The target was a DUF5659 domain-containing protein, or possibly one domain of it: MSRDRLHGDLICTEDGYKTCDLYLAAFFATAGCPIKSTTRDAKKVFFLFENNELIEKLKSDYFLRQAKVDALSYADNIKSLKSLCASIIGSRDSHR

The starting binder was an antibody Fv, numbered sequentially along each chain: VH: EVQLVQSGAEVKKPGASVKVSCKASGYNIANHYMYWVRQAPGQGLEWIGEIHPGLGRTNFNEKFKSRATLTVDTSTSTAYLELSSLRSEDTAVYYCARDLSLDYWGQGTLVTVSS VL: DIQMTQSPSSLSASVGDRVTITCKASQNINYFLAWFQQKPGKAPKGLIRSASTLVSGVPSRFSGSGSGTDFTLTISSLQPEDFATYYCQQYRGTPTTFGQGTKVEIK

In silico complex, binder last:
């Protein structure tokens, strides 16, 4: 299964955290971790974050169900990232 | 290598203000929290507050919230702590330190408050 | 606020001794615990982060263990240069908080 994709999982790389989990990415962004870059693999968009102590603490909070964020800010970030994903997928799949 | 270099010692009178600088090198100051911690003579470590320059977020120990101001000038890579309405009890060494685990520390700035 | 309690407040030991210092958190801090060494007149120096991760350049005689609420710093063979005060810090919650310190004196 060498080509299996980690669905929703945080993938650690040597230089950062990479995830296709839009809701985790939105949480990181809402908590103040900027997205460094995006990549596309097939129909999934991956968000890359700097691998630092803050991201490690936020990941722990999120998966232990202890994360707290401003609800409207989180909702806004979710909408923003969905729009970004649509743009990335559309731009690669269109003649424009 | 990461380095944090602080301004020199200060002597102040009660009621005055002090502004301590902390110049960072070896990393991008905008992407990390900066912590301020003080230590009175012969005492333990006391957290004053924290700032994330890129996010523009600050948090303070409630004890200092009304008297402390944290700022960062990203163009000079320098963080600042300003403490107003100084009292003799504010005599301490003031440290800047990087990130949640305080992995790098400045050399400290002695602030002496005496009449 | 999460309170950090160190034990003992001070200790005396001989060169070559195994020294342990404990730190207890008032609530679960997972592994978000750091240890520092401070020599007189100097800034604190990081020893351990994430409960057990040795900071670069720190001698291997230092080790950290524990998770949750109970943590230990161990010096496996005490050296003359290890005379110092040791602090723990939790960085799981805001405000970040410190133990009161443990002074290690070499006989």
């Amino acid at each position: 299964m060498s080509r299996d994709r980690l669905h929703g999982d945080l993938i650690c790389t040597e230089d950062g955290y990479k995830t296709c989990d839009l809701y985790l990415a939105a949480f990181f962004a809402t908590a103040g971790c900027p997205i460094k870059s995006t990549t596309r693999d097939a129909k999934k968009v991956f968000f890359l974050f700097e691998n630092n102590e803050l991201i490690e603490k936020l990941k722990s909070d999120y998966f232990l169900r202890q994360a707290k964020v401003d609800a409207l800010s989180y909702a806004d970030n979710i909408k923003s990232l969905k729009s970004l994903c649509a743009s990335i997928i559309g731009s690669r799949d269109s003649h424009r | 290598e990461v380095q944090l270099v602080q301004s020199g010692a200060e002597v102040k009178k009660p009621g005055a203000s002090v502004k301590v600088s902390c110049k960072a090198s070896g990393y991008n100051i905008a992407n990390h929290y900066m912590y301020w911690v003080r230590q009175a003579p012969g005492q333990g470590l006391e957290w004053i507050g924290e700032i994330h320059p890129g996010l523009g977020r600050t948090n303070f120990n409630e004890k200092f919230k009304s008297r402390a101001t944290l700022t960062v000038d990203t163009s000079t890579s320098t963080a600042y702590l300003e403490l107003s309405s100084l009292r003799s009890e504010d005599t301490a060494v003031y440290y800047c330190a990087r990130d949640l685990s305080l992995d790098y520390w400045g050399q400290g700035t002695l602030v002496t408050v005496s009449s | 606020d999460i309170q950090m309690t160190q034990s003992p407040s001070s200790l005396s030991a001989s060169v070559g001794d195994r020294v342990t210092i404990t730190c207890k958190a008032s609530q679960n801090i997972n592994y978000f615990l750091a240890w520092f060494q401070q020599k007189p007149g100097k800034a604190p120096k990081g020893l351990i982060r994430s409960a057990s991760t040795l900071v670069s350049g720190v001698p291997s005689r230092f080790s950290g263990s524990g998770s949750g609420t109970d943590f230990t710093l161990t010096i496996s063979s005490l050296q003359p240069e290890d005379f110092a005060t040791y602090y723990c810090q939790q960085y799981r919650g805001t405000p970040t908080t410190f133990g009161q310190g443990t002074k290690v004196e070499i006989k």

The site centred on a target helix carrying E53, L54, E56, K57, S60 and D61, flanked by A31, G32 and Q66. The heavy CDR-H3 loop gathered around E53, while light CDR-L1 and CDR-L3 met the helix farther along. All structures and outcomes described here are a model's predictions, plausible but never checked by experiment.

In trial 1, heavy L55→F/light Y91→H/light G93→T made for a worse predicted binder. Heavy L55, in CDR-H2, had rested against target G32, and both light residues, in CDR-L3, had only grazed K57. The variant could not be placed reliably. Extra bulk or lost glycine flexibility may have contributed.

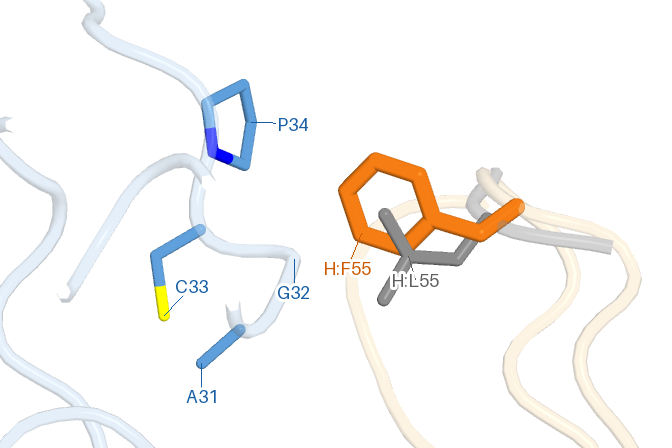
Heavy L55→F overlaid on the earlier pose near target A31, G32, C33 and P34, with the old side chain gray, the new one orange and target residues blue. Here and below, any dashes link polar atoms that lie close in one sampled model; a bond that most other predictions lack is treated as absent in the text.

In trial 2, predicted binding fell after heavy S101→N/light F32→W. Heavy S101 had hydrogen-bonded to target E53 through both backbone and side chain, and light F32 had lain across E56, K57 and S60. Both replacements were larger, but with no dependable pose, neither could be singled out.

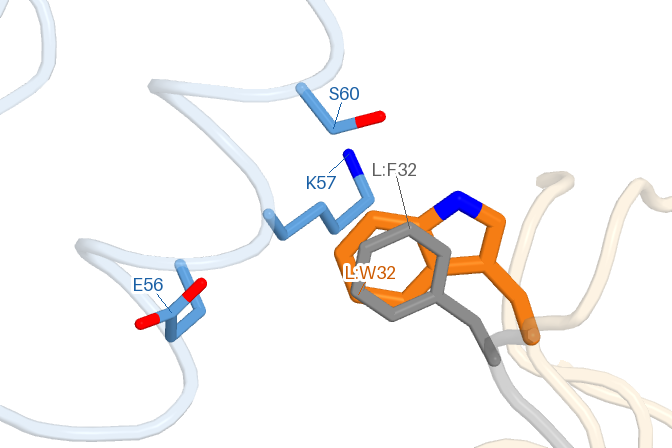
Light F32→W overlaid on the earlier pose, with target E56, K57 and S60.

In trial 3, light R49→S/light G93→F weakened the modelled association relative to the best design so far, still the starting one. Framework R49 had only brushed target E53, as G93 had K57. Such marginal contacts hardly explained why the complex became uncertain.

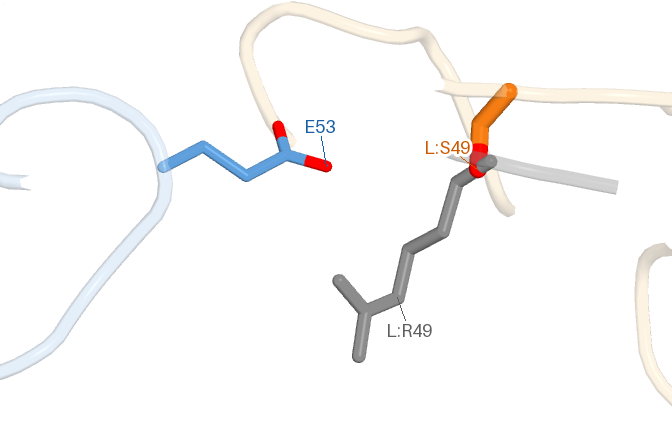
Light R49→S beside target E53.

In trial 4, the binder bearing heavy N31→G/light F32→E was predicted to underperform. Heavy N31, in CDR-H1, had no consistent partner. Light F32→E exchanged a contacting ring for a negative charge near target E56, a plausible reason why no convincing arrangement emerged.

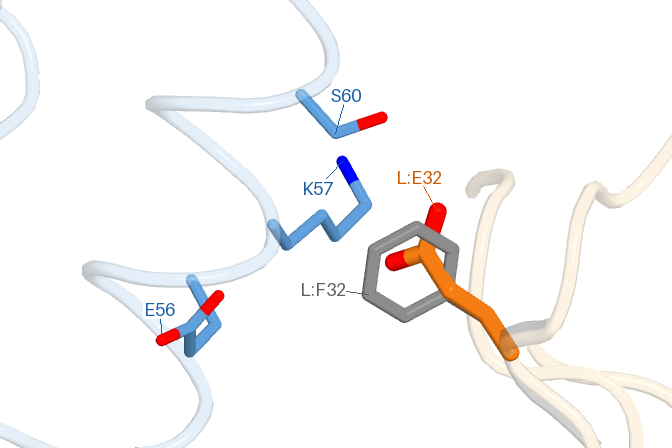
Light F32→E overlaid on the earlier pose, with target E56, K57 and S60.

In trial 5, light N30→Q/light R49→I gave a poorer computed binder. Light N30 had hydrogen-bonded to target S60, a geometry that the longer glutamine might not reproduce, and isoleucine removed the positive charge near E53. The model left the binder's position unresolved.

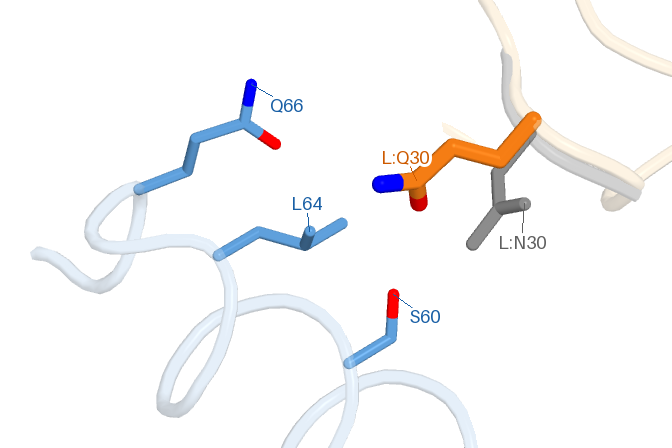
Light N30→Q overlaid on the earlier pose, with target S60, L64 and Q66.

In trial 6, predicted binding was about unchanged after heavy Y33→H/light R92→Y, and the starting design was retained. Histidine leaned on target L54 as tyrosine had. Light Y92 kept the backbone hydrogen bond to K57 but lost arginine's salt bridge with D61 and hydrogen bond to Q66. Relief of the repulsion from K57, and a new hydrogen bond from light Y31 to E56, may have compensated.

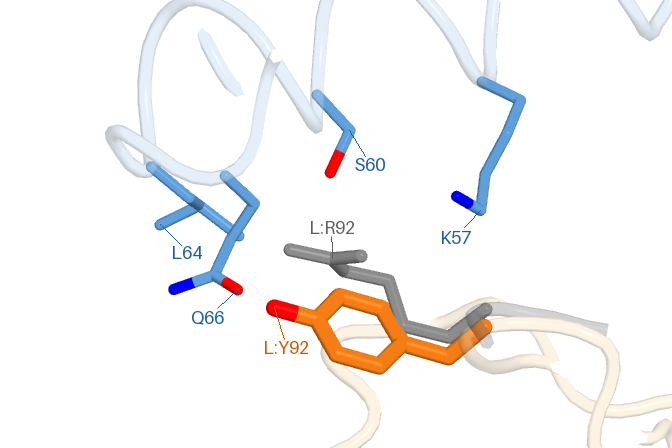
Light R92→Y, with the old binder overlaid on the new pose, near target K57, S60, L64 and Q66.

In trial 7, heavy L100→R/light R49→H weakened the predicted association. Heavy L100 had sat against target K57 while its backbone hydrogen-bonded to E53. No trustworthy pose remained, perhaps because arginine brought a positive charge up to the lysine while light position 49 largely lost its charge near E53.

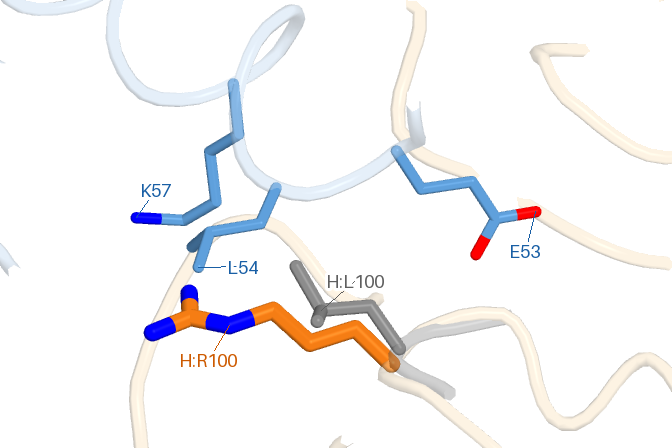
Heavy L100→R overlaid on the earlier pose, with target E53, L54 and K57.

In trial 8, the binder bearing heavy L55→T/light F32→L/light R92→L fell short of the best design so far in the model. The changes shortened the side chain against target G32, removed the ring over the helix and took away the charged group reaching D61 and Q66. The variant found no clear seat, and the losses could not be separated.

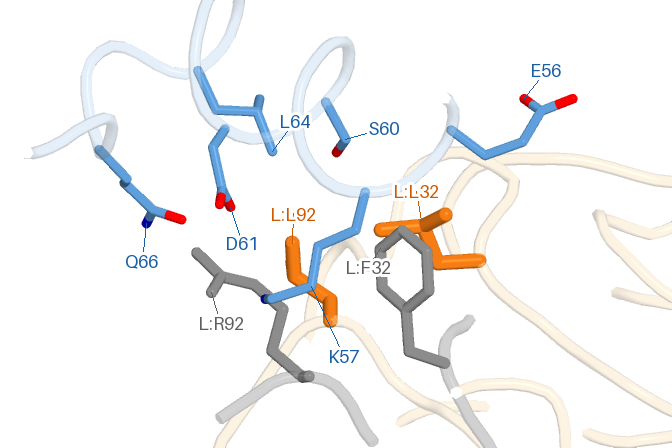
Light R92→L and F32→L, with target E56, K57, S60, D61, L64 and Q66.

In trial 9, heavy H32→Y/heavy S101→W made for a worse predicted binder. Heavy H32 had made no regular contact, whereas S101 had hydrogen-bonded to target E53. An indole may have been too bulky in the serine's place, though the complex was too uncertain to show a clash.

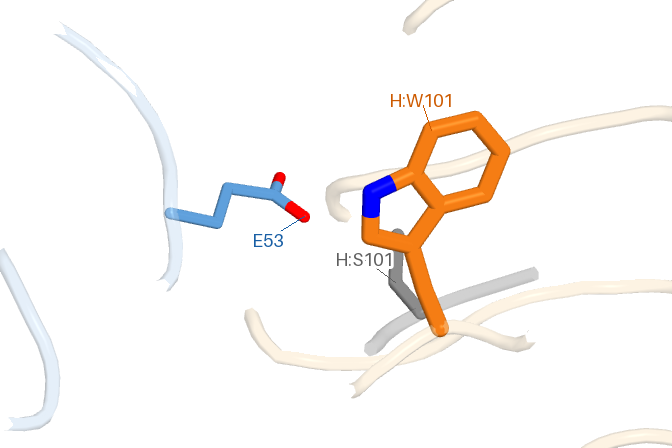
Heavy S101→W beside target E53.

In trial 10, predicted binding improved greatly after heavy D99→E/light F32→W, and this became the best design so far. Heavy D99 had merely put a like charge near target E53. Glutamate, one methylene longer, still had that liability, but nestled against N52 and E53 and hydrogen-bonded to the E53 backbone. Light W32 covered the same E56, K57 and S60 with a broader ring.

The pose shifted as well. Heavy N31 gained a backbone hydrogen bond to target N52, heavy H32 settled against that residue, and light N30 hydrogen-bonded to Q66. Heavy Y33, L55 and L100 lost their packing against L54, G32 and K57, respectively. Since tryptophan had also been part of the poorer trial 2 variant, its value probably depended on its company.

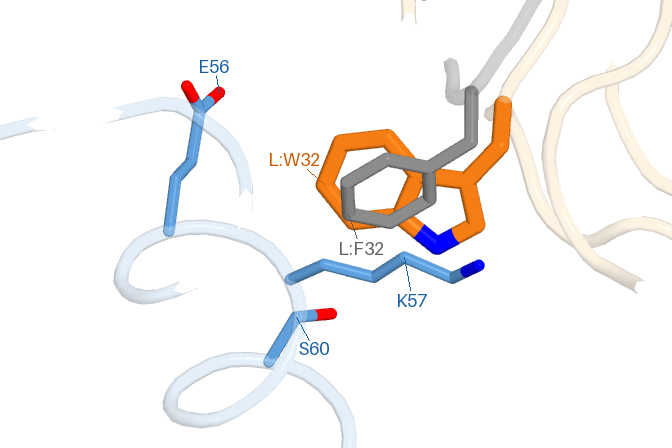
Light F32→W with target E56, K57 and S60.

In trial 11, heavy S101→N/heavy D103→T/light S50→R strengthened the modelled association, and all three changes were carried forward. Light S50, in CDR-L2, had scarcely reached target E56, whereas arginine lay along E53 and formed a salt bridge with it. Heavy T103 made no steady contact but removed a negative charge near E53. Heavy N101 traded serine's hydrogen bonds for packing against that same glutamate. Better charge complementarity around E53 was the likeliest explanation, although no change was tested alone.

The binder shifted again. Heavy N31 and H32 left target N52, the former to touch P34 and the latter to hydrogen-bond with E50. Heavy Y33 regained L54, and heavy R57 lost its hydrogen bond to the A31 backbone.

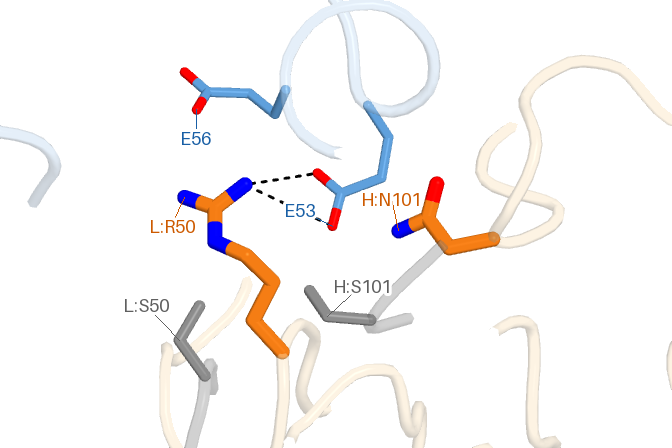
Light S50→R and heavy S101→N, with target E53 and E56.

In trial 12, the binder bearing heavy N31→T/light N30→Y was predicted to fall far below the best design so far. Heavy N31 had rested on target P34, while light N30 no longer had a steady partner. The variant could not be positioned with confidence, and these modest contacts did not explain so large a drop.

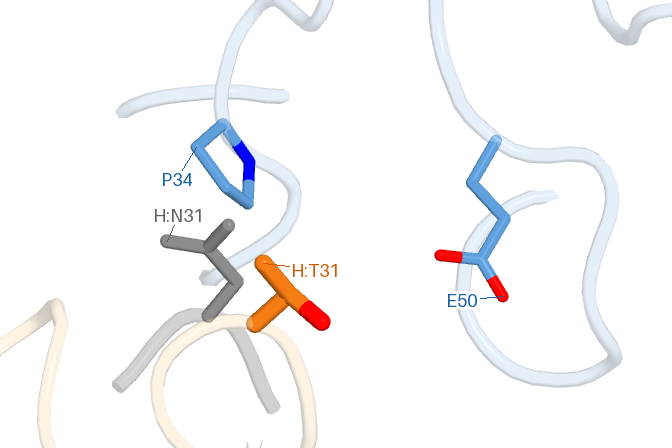
Heavy N31→T overlaid on the earlier pose, with target P34 and E50.

In trial 13, light W32→F/light Y91→F made for a much worse computed binder. W32 had lain over target K57 and S60, and Y91 now both touched E53 and hydrogen-bonded to it. The phenylalanines offered a smaller ring at one position and no hydroxyl at the other. Either could have cost the binder its well-defined pose.

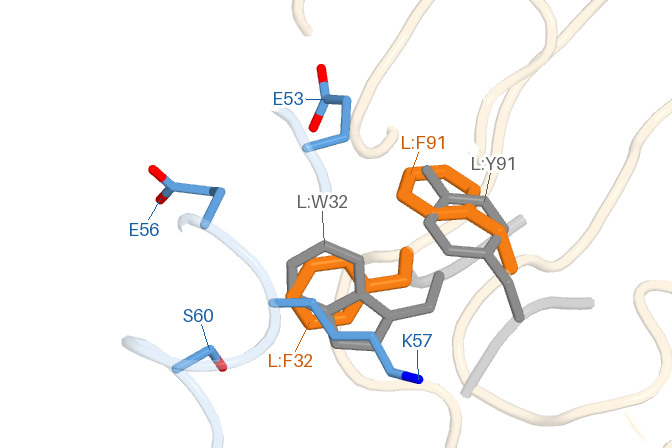
Light W32→F and Y91→F, with target E53, E56, K57 and S60.

In trial 14, predicted binding dropped sharply after light Y31→F/light W32→S, and no reliable complex formed in the model. Light Y31 had only skimmed target S60, so the likelier cause was serine's inability to cover K57 and S60 as the indole had.

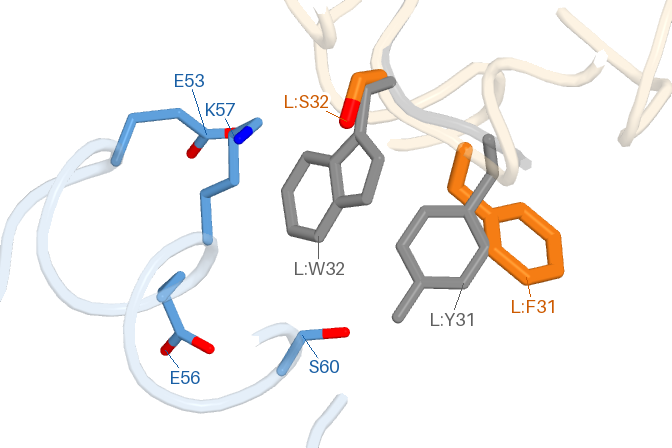
Light W32→S and Y31→F overlaid on the earlier pose, with target E53, E56, K57 and S60.

In trial 15, heavy Y33→T/heavy E99→T greatly weakened the predicted association. Y33 had rested on target L54, and E99 had touched N52 and hydrogen-bonded to the E53 backbone, despite lying near the like charge of E50. The binder adopted a different pose, with T33 touching K36 and hydrogen-bonding to its backbone, and T99 against E14. The threonines were probably too short to hold the original site.

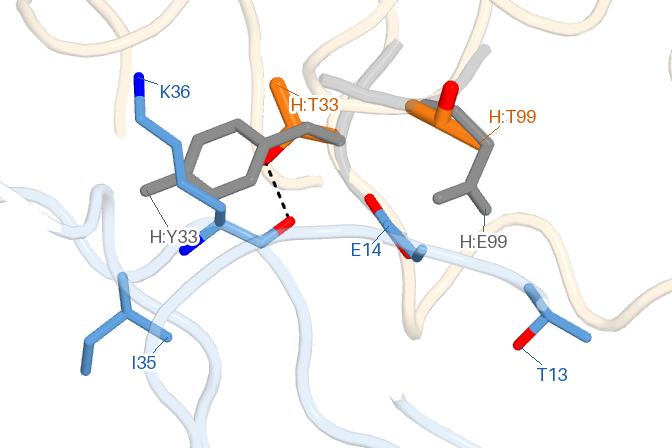
Heavy Y33→T and E99→T, with the old binder overlaid on the new pose, near target T13, E14, I35 and K36.

In trial 16, the binder bearing light N30→Y/light R92→K did far worse in the model, and its placement was uncertain. Lysine kept the positive charge but lacked the guanidinium that had engaged both target D61 and Q66. However, tyrosine at 92 had been tolerated in trial 6, and N30→Y had now accompanied two large drops, so bulk at light position 30 was also suspect.

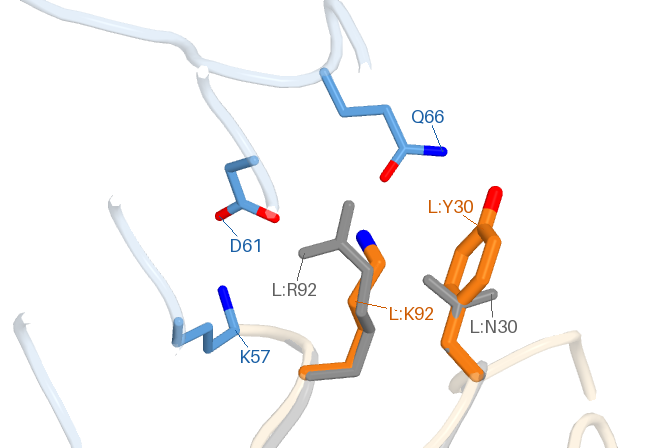
Light R92→K and N30→Y overlaid on the earlier pose, with target K57, D61 and Q66.

In trial 17, light W32→F/light R50→S made for a far poorer predicted binder with no settled pose. These reversions shrank the ring over target K57 and S60 and removed a salt bridge to E53. The retained heavy-chain changes were apparently insufficient without them.

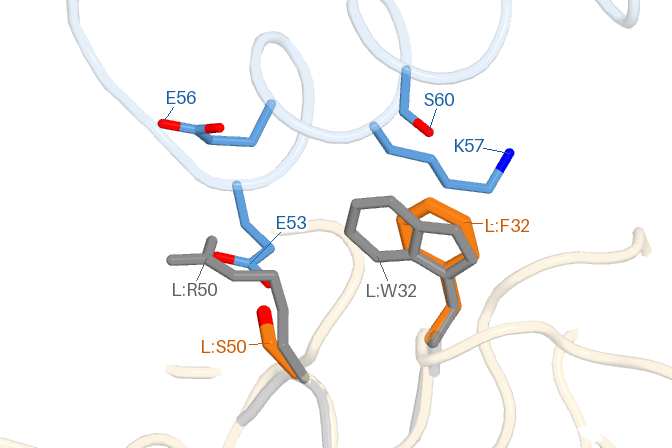
Light W32→F and R50→S overlaid on the earlier pose, with target E53, E56, K57 and S60.

The best design overall came from trial 11 and carried heavy D99→E/S101→N/D103→T and light F32→W/S50→R: VH: EVQLVQSGAEVKKPGASVKVSCKASGYNIANHYMYWVRQAPGQGLEWIGEIHPGLGRTNFNEKFKSRATLTVDTSTSTAYLELSSLRSEDTAVYYCARELNLTYWGQGTLVTVSS VL: DIQMTQSPSSLSASVGDRVTITCKASQNINYWLAWFQQKPGKAPKGLIRRASTLVSGVPSRFSGSGSGTDFTLTISSLQPEDFATYYCQQYRGTPTTFGQGTKVEIK

It was predicted to bind far better than the starting design, though its modelled interface was only moderately certain.

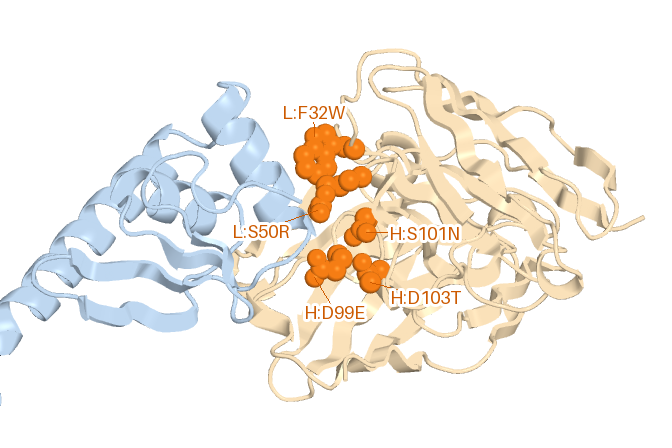
The whole final complex, with the target pale blue, the binder pale orange and the side chains that differ from the start as orange spheres.

The predictions favored a binder that surrounded target E53 with positive charges and hydrogen-bond donors. Light R49 and R50 formed salt bridges with it, light Y91 supplied a hydrogen bond, and heavy N101 lay alongside, with neutral threonine at heavy 103. Not every nearby acid was unwelcome, since heavy E99 reached N52 and the E53 backbone, while heavy R98 and H32 engaged E50.

Along the helix, the preferred side chains were a broad aromatic at light 32 over K57 and S60, leucine at heavy 100 against L54 and K57, and a ring at heavy 33 on L54. At the edges, light R92 reached D61 and Q66, though it may be replaceable, and heavy H52 and R57 hydrogen-bonded to the backbones of G32 and T30. With the caveat that changes always came in groups, the predictions argued against shrinking light 32, stripping the polar groups around E53, shortening heavy 33 and 99 together, and placing tyrosine at light 30, arginine at heavy 100 or tryptophan at heavy 101.